Fitting a nanobody to a PTS sugar transporter subunit IIA

How does a protein grip a patch of greasy side chains with charges around its edge? Covering nonpolar surface releases water, but any polar group buried along the way needs a new partner. That is the problem posed by this site on a PTS sugar transporter subunit IIA from Enterococcaceae. Structures and outcomes here are all computed, so take every effect on binding as a prediction.

The target sequence: MRQPILILTHGGWGEHLLASIKMIVGAVEEVYEVPLAPEDNLNDYIERVDQRIKALTWSDQLLILTDIKGGTTSNVALRLSREYQILAISGLNTALLLEAIMKQTAPFTESTGQELLAASQANNVILEIPKIN

The starting nanobody: EVQLVESGGGLVQPGGSLRLSCAASGYTFSTYTNGWYRQAPGKGREFVAAIFPKGFIYYADSVKGRFTISRDNSKNTVYLQMNSLRAEDTAVYYCAALNFAPGGTDYWGQGTQVTVSS

Numbering runs sequentially along each chain, with no antibody scheme. The target offers helical Ile24, Val25, Leu98, Ile101 and Met102, bordered by Arg2, Glu29 and Glu99. The nanobody meets them with its CDR2 and CDR3 loops and with framework residues Tyr37, Phe47 and Trp108. Every substitution is in the nanobody, and each mutant is built on and compared with the best design so far, the incumbent.

Is a mutant with arginine in place of Phe56 a stronger binder than the starting design?

Result: No, it is predicted to be far weaker. Phe56, in CDR2, rests against the target's Ile24, while the arginine mutant finds no reliable placement. A charged group is probably a poor neighbour for that hydrocarbon side chain.

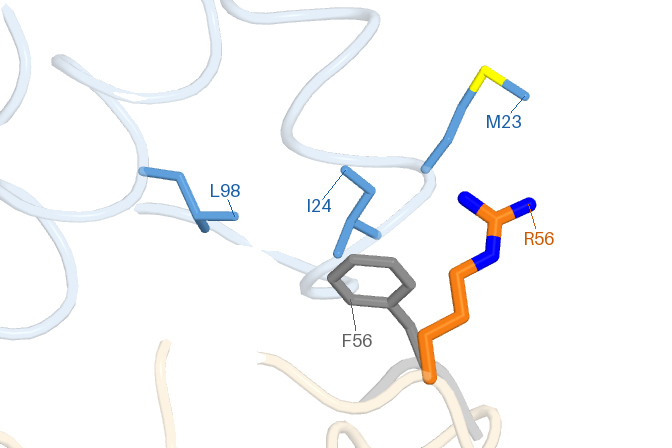
Arginine in place of Phe56 near the target's Met23, Ile24 and Leu98, with the old side chain gray, the new one orange and target residues blue. Dashes in these pictures mark polar contacts in a single prediction; the text counts only contacts that most of the models share.

What is the likely effect of serine in place of Tyr58, glutamine in place of Pro102 and leucine in place of Gly104?

Result: Likely a large loss in binding, with no dependable pose. Tyr58, in CDR2, covers the target's Leu98 and Met102 and hydrogen-bonds to its Glu99, whereas the two CDR3 residues contribute little contact. Losing the ring is the natural suspect, though replacing proline and glycine could also reshape CDR3.

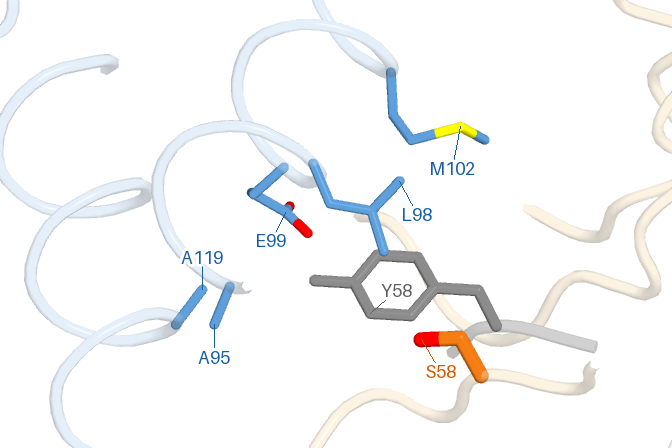
Serine in place of Tyr58, with the target's Leu98, Glu99 and Met102.

Does tyrosine in place of Phe52 compromise binding?

Result: Yes, severely, the prediction says. Phe52, in CDR2, lies on the target's Val25 and Met102. One added hydroxyl leaves the complex unresolved, which suggests a snug nonpolar space with no partner for it.

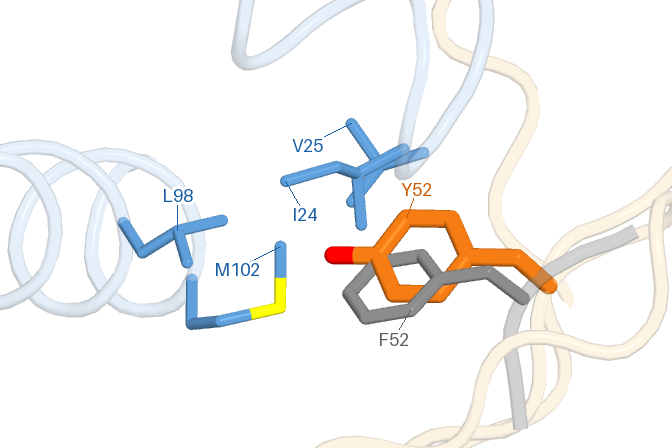
Tyrosine in place of Phe52, beside the target's Ile24, Val25, Leu98 and Met102.

Would you expect it to hurt if we put tryptophan in place of Tyr58, lysine in place of Tyr59, methionine in place of Asn99 and threonine in place of Ala101?

Result: No, it should help, and this mutant becomes the incumbent. Trp58 keeps the hydrogen bond to the target's Glu99 and the contact with its Leu98, trading Met102 for Ala95 and Asn123. Lys59 makes no lasting contact. In CDR3, Met99 retains the backbone hydrogen bond to the target's Arg2, and Thr101 stays peripheral. The broader ring plausibly explains the gain, but it is not tested alone.

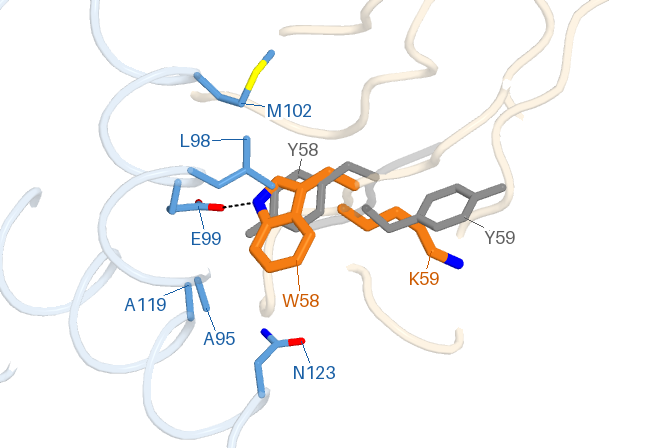
Tryptophan in place of Tyr58 and lysine in place of Tyr59, with the target's Ala95, Leu98, Glu99 and Asn123.

Will the target be bound less tightly with leucine in place of Phe56, tyrosine in place of Lys59 and lysine in place of Phe100?

Result: No, more tightly in the model, so all three carry forward. Leu56 still meets the target's Ile24, and the restored Tyr59 grazes its Glu99. Lys100, in CDR3, gives up the ring's contacts with the target's Arg2, Ile101 and Met102, and Met99 loses its backbone hydrogen bond. Meanwhile Phe52 gains the target's Ile24 and Leu98, and Pro53 gains its Val25. CDR2 seems to seat better, though we cannot credit any single substitution.

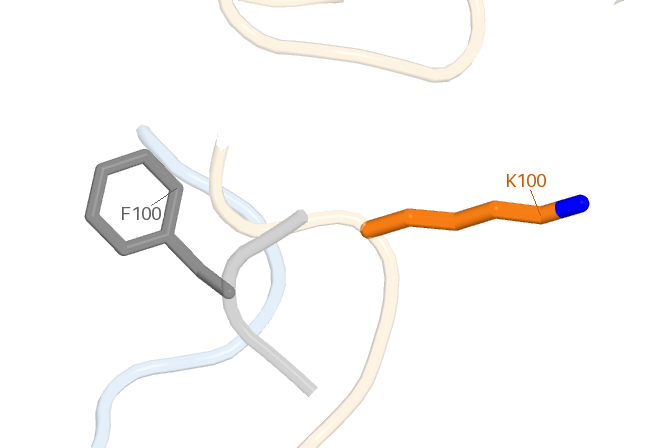
Lysine in place of Phe100, with the old binder laid onto the new pose and no target residue near enough to draw.

Is a mutant with valine in place of Lys100 a stronger binder than the incumbent?

Result: Yes, it is predicted to be stronger, and it takes over. Lys100 only brushed the target's Ala27, and valine has no persistent contact, so the effect is presumably indirect. The nanobody's Tyr37 gains the target's Thr105 and its Leu98 gains the target's Met102. In exchange, its Asp61 leaves the target's Ala118 and its Gly103 loses a backbone hydrogen bond to the target's Glu29.

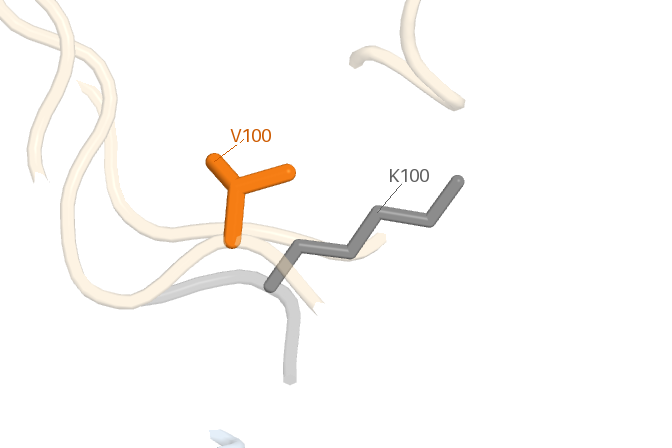
Valine in place of Lys100, with no target residue near enough to draw.

What is the likely effect of tyrosine in place of Phe52, leucine in place of Pro53, aspartate in place of Leu56 and glycine in place of Asp106?

Result: Likely a steep loss, with no settled pose. The CDR2 substitutions bring a hydroxyl and a charge toward the target's Ile24 and Val25, where Leu56 now makes only light contact. Glycine in CDR3 removes Asp106's salt bridge to the target's Arg2. Any of these might contribute.

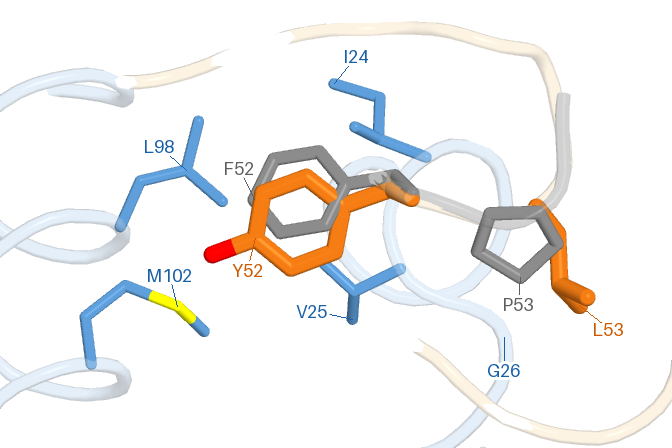
Tyrosine in place of Phe52 and leucine in place of Pro53, laid onto the earlier pose beside the target's Ile24, Val25 and Met102.

Is binding compromised by valine in place of Thr33, leucine in place of Phe52, phenylalanine in place of Trp58 and valine in place of Leu98?

Result: Yes, a large loss is predicted, and the placement is uncertain. These look conservative, but consider what goes. Thr33, in CDR1, hydrogen-bonds to the backbone of the target's Val25, and Trp58 to its Glu99. Neither replacement side chain can do that, and the smaller residues at 52 and 98 may cover the target's Met102 less well.

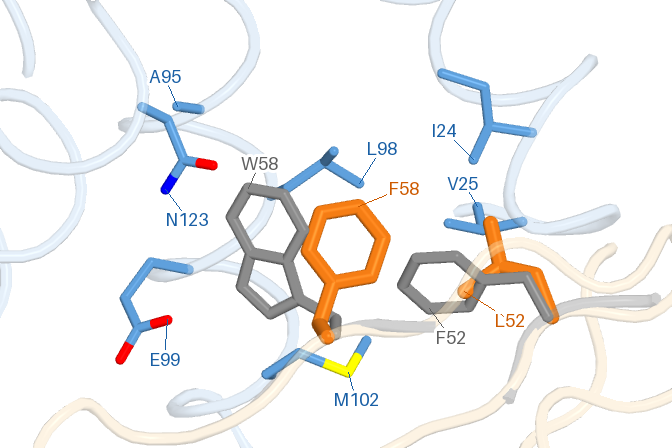
Phenylalanine in place of Trp58 and leucine in place of Phe52, laid onto the earlier pose near the target's Val25, Leu98, Glu99 and Met102.

Is tryptophan in place of Thr33 likely to hurt the interaction?

Result: Yes, it likely hurts a great deal. Trp33 keeps the hydrogen bond to the target's Val25 backbone and reaches its Ile101 and Met102, while the nanobody's Gly103 regains its bond to the target's Glu29. But Phe52 loses the target's Ile24, Pro53 its Val25, and the nanobody's Leu98 its Met102. The bulky ring appears to win contacts by displacing its neighbours.

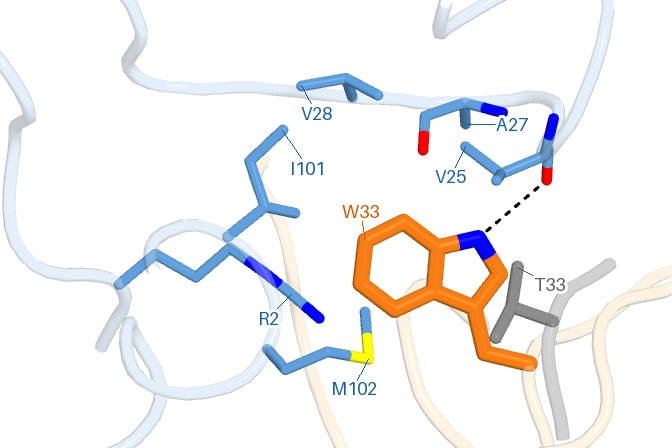
Tryptophan in place of Thr33, with the target's Val25, Ile101 and Met102.

Will the target be bound less tightly with tryptophan in place of the nanobody's Leu98?

Result: Yes, far less tightly by prediction. This CDR3 leucine leans on the target's Met102, and with tryptophan no convincing complex emerges. The space may be too small for the double ring.

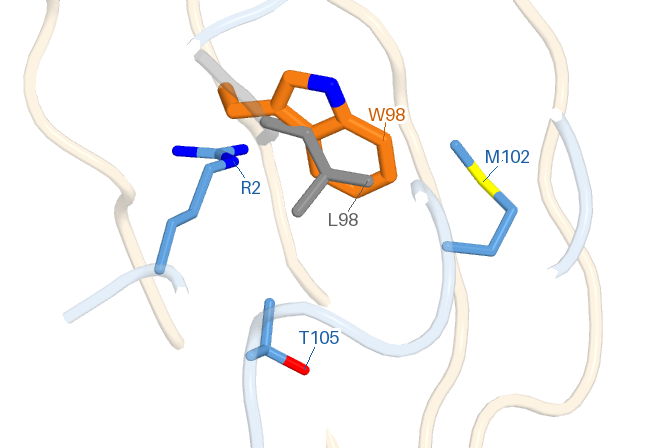
Tryptophan in place of the nanobody's Leu98, near the target's Arg2, Met102 and Thr105.

Is a mutant with glycine in place of Tyr59, phenylalanine in place of Leu98 and lysine in place of Asp106 a stronger binder?

Result: No, it is modelled as much weaker, without a trustworthy pose. Tyr59 has no lasting contact to lose. However, phenylalanine may crowd the target's Met102, and lysine puts a positive charge where aspartate paired with the target's Arg2. Their effects cannot be separated.

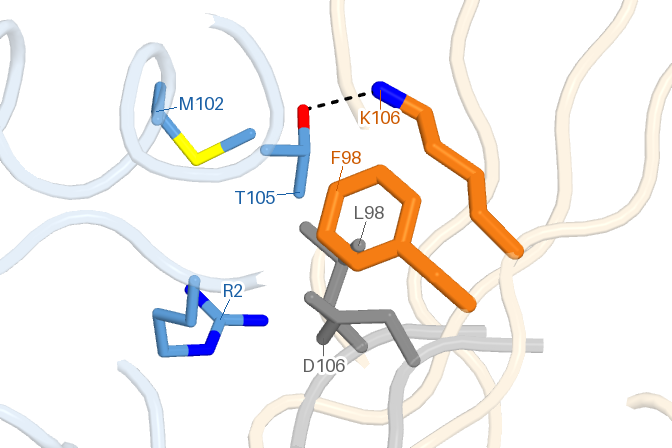
Phenylalanine in place of Leu98 and lysine in place of Asp106, with the target's Arg2, Met102 and Thr105.

What is the likely effect of tyrosine in place of Phe52, alone, on the present incumbent?

Result: Likely a large loss again, with the pose undetermined. Phe52 now sits among the target's Ile24, Val25, Leu98 and Met102. Seeing the same outcome in two backgrounds strengthens the inference that a hydroxyl does not fit here.

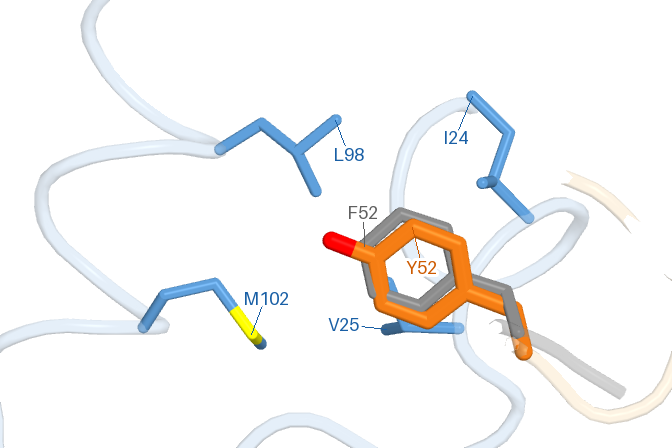
Tyrosine in place of Phe52, among the target's Ile24, Val25, Leu98 and Met102.

Do we compromise binding with leucine in place of Ala50, valine in place of Phe52, histidine in place of Tyr59 and phenylalanine in place of Met99?

Result: Yes, heavily in the model, which cannot place this mutant securely. Ala50, in CDR2, just reaches the target's Met102, and valine offers much less surface than Phe52. Met99 now lies along the target's Arg2, Ala27, Val28, Glu29 and Ile101, a contour that a rigid ring may follow poorly.

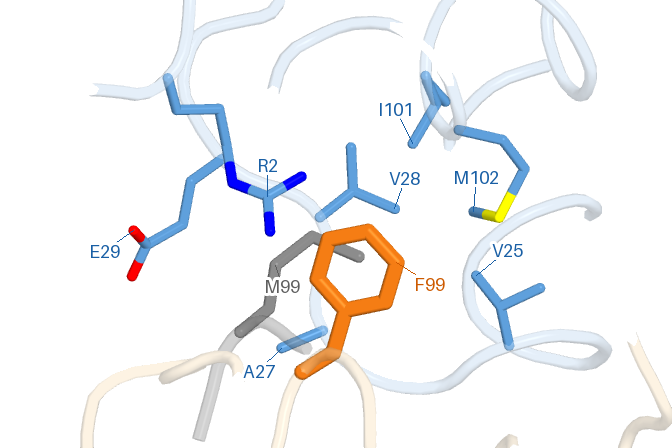
Phenylalanine in place of Met99, with the target's Arg2, Ala27, Val28, Glu29 and Ile101.

Should we expect harm from glycine in place of Ala50, leucine in place of Phe52, alanine in place of Lys54 and tyrosine in place of Gly104?

Result: Yes, considerable harm is expected, and no clear pose remains. Ala50, Lys54 and Gly104 merely skim the target's Met102, Met23 and Glu29, respectively. Suspicion falls on the lost ring at 52, though changes involving glycine can also disturb loops.

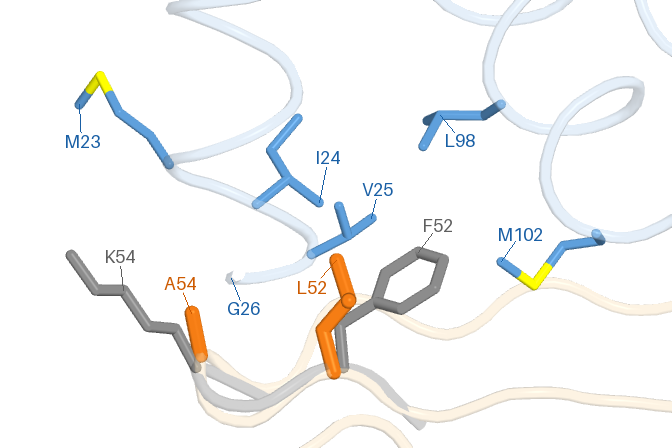
Leucine in place of Phe52 and alanine in place of Lys54, laid onto the earlier pose near the target's Met23, Ile24, Val25 and Met102.

Will the target be bound less tightly with threonine in place of Phe52?

Result: Yes, the computed binding is much looser. Thr52 still touches the target's Ile24 and Val25 and even hydrogen-bonds to the Ile24 backbone. Yet it cannot reach the target's Leu98 or Met102, and Trp58 loses the target's Asn123. The new bond apparently does not repay the lost nonpolar contact.

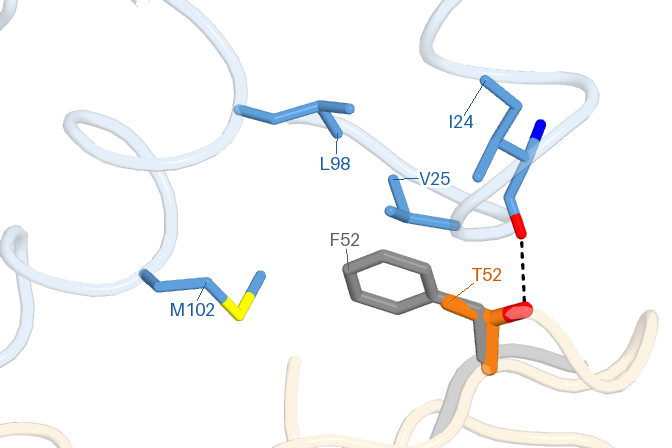
Threonine in place of Phe52, with the target's Ile24, Val25, Leu98 and Met102.

Is a mutant with threonine in place of Phe52, aspartate in place of Pro53 and arginine in place of Met99 a stronger binder?

Result: No, it is predicted to be far weaker, and its position is unresolved. Threonine was costly by itself. In addition, aspartate brings charge to where Pro53 met the target's Val25, and arginine may be repelled by the target's Arg2 despite the nearby Glu29.

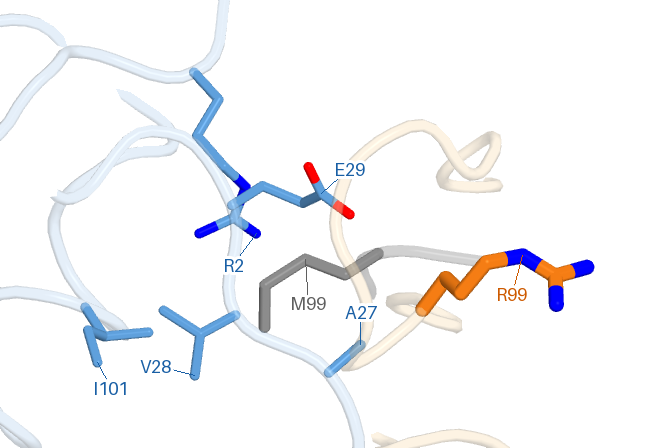
Arginine in place of Met99, laid onto the earlier pose by the target's Arg2, Glu29 and Ile101.

What is the likely effect of tryptophan in place of Ala50, tyrosine in place of Lys54, asparagine in place of Trp58 and tyrosine in place of Met99?

Result: Likely a major loss, with no credible pose. Asparagine gives up the broad ring that covers the target's Ala95 and Leu98, while the rings at 50 and 99 may crowd its Met102 and Ile101. Lys54 had little contact to lose. The blame cannot be apportioned.

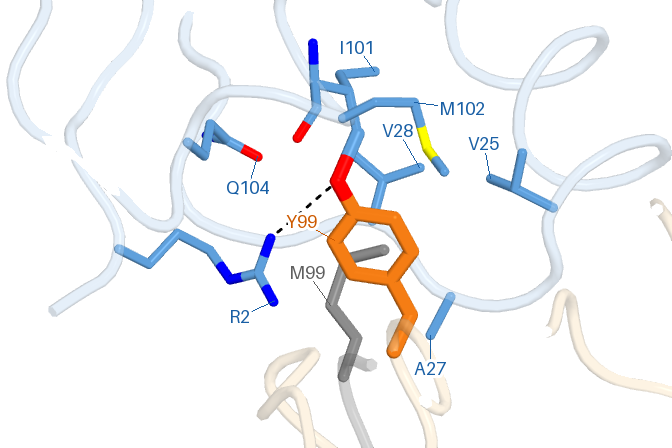
Tyrosine in place of Met99, near the target's Arg2, Ala27, Val28 and Ile101.

The best design overall is therefore the incumbent formed when valine replaced Lys100. It differs from the start by Leu56, Trp58, Met99, Val100 and Thr101, and is predicted to bind far better, with a confidently modelled interface.

Its sequence: EVQLVESGGGLVQPGGSLRLSCAASGYTFSTYTNGWYRQAPGKGREFVAAIFPKGLIWYADSVKGRFTISRDNSKNTVYLQMNSLRAEDTAVYYCAALMVTPGGTDYWGQGTQVTVSS

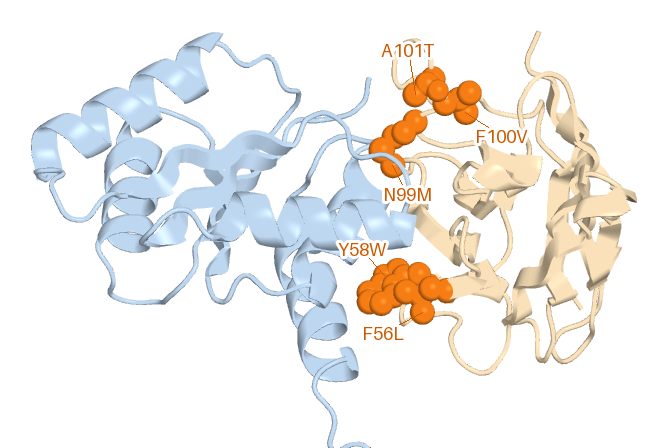
The final complex, with the target pale blue, the nanobody pale orange and the side chains that differ from the start as orange spheres.

So what does this target want? The predictions favor close nonpolar cover of its Ile24, Val25, Leu98 and Met102. Phenylalanine at nanobody position 52 does this best among the residues tried, supported by Phe47, Pro53 and a medium-sized leucine at 98. At 58 they favor a broad ring that can also hydrogen-bond to the target's Glu99, and at 99 a flexible methionine, although both arrived alongside other substitutions. At 100, valine is preferred to lysine even without steady contact.

Around this core, the favored design keeps hydrogen bonds from Thr33 and Tyr37 to the target's backbone, Trp108 against the target's Thr105, and Asp106 paired with its Arg2. The predictions argue against a hydroxyl or a smaller side chain at 52, a charge at 56, and tryptophan at 33 or 98. An added contact is worth little here if it unseats the nonpolar core.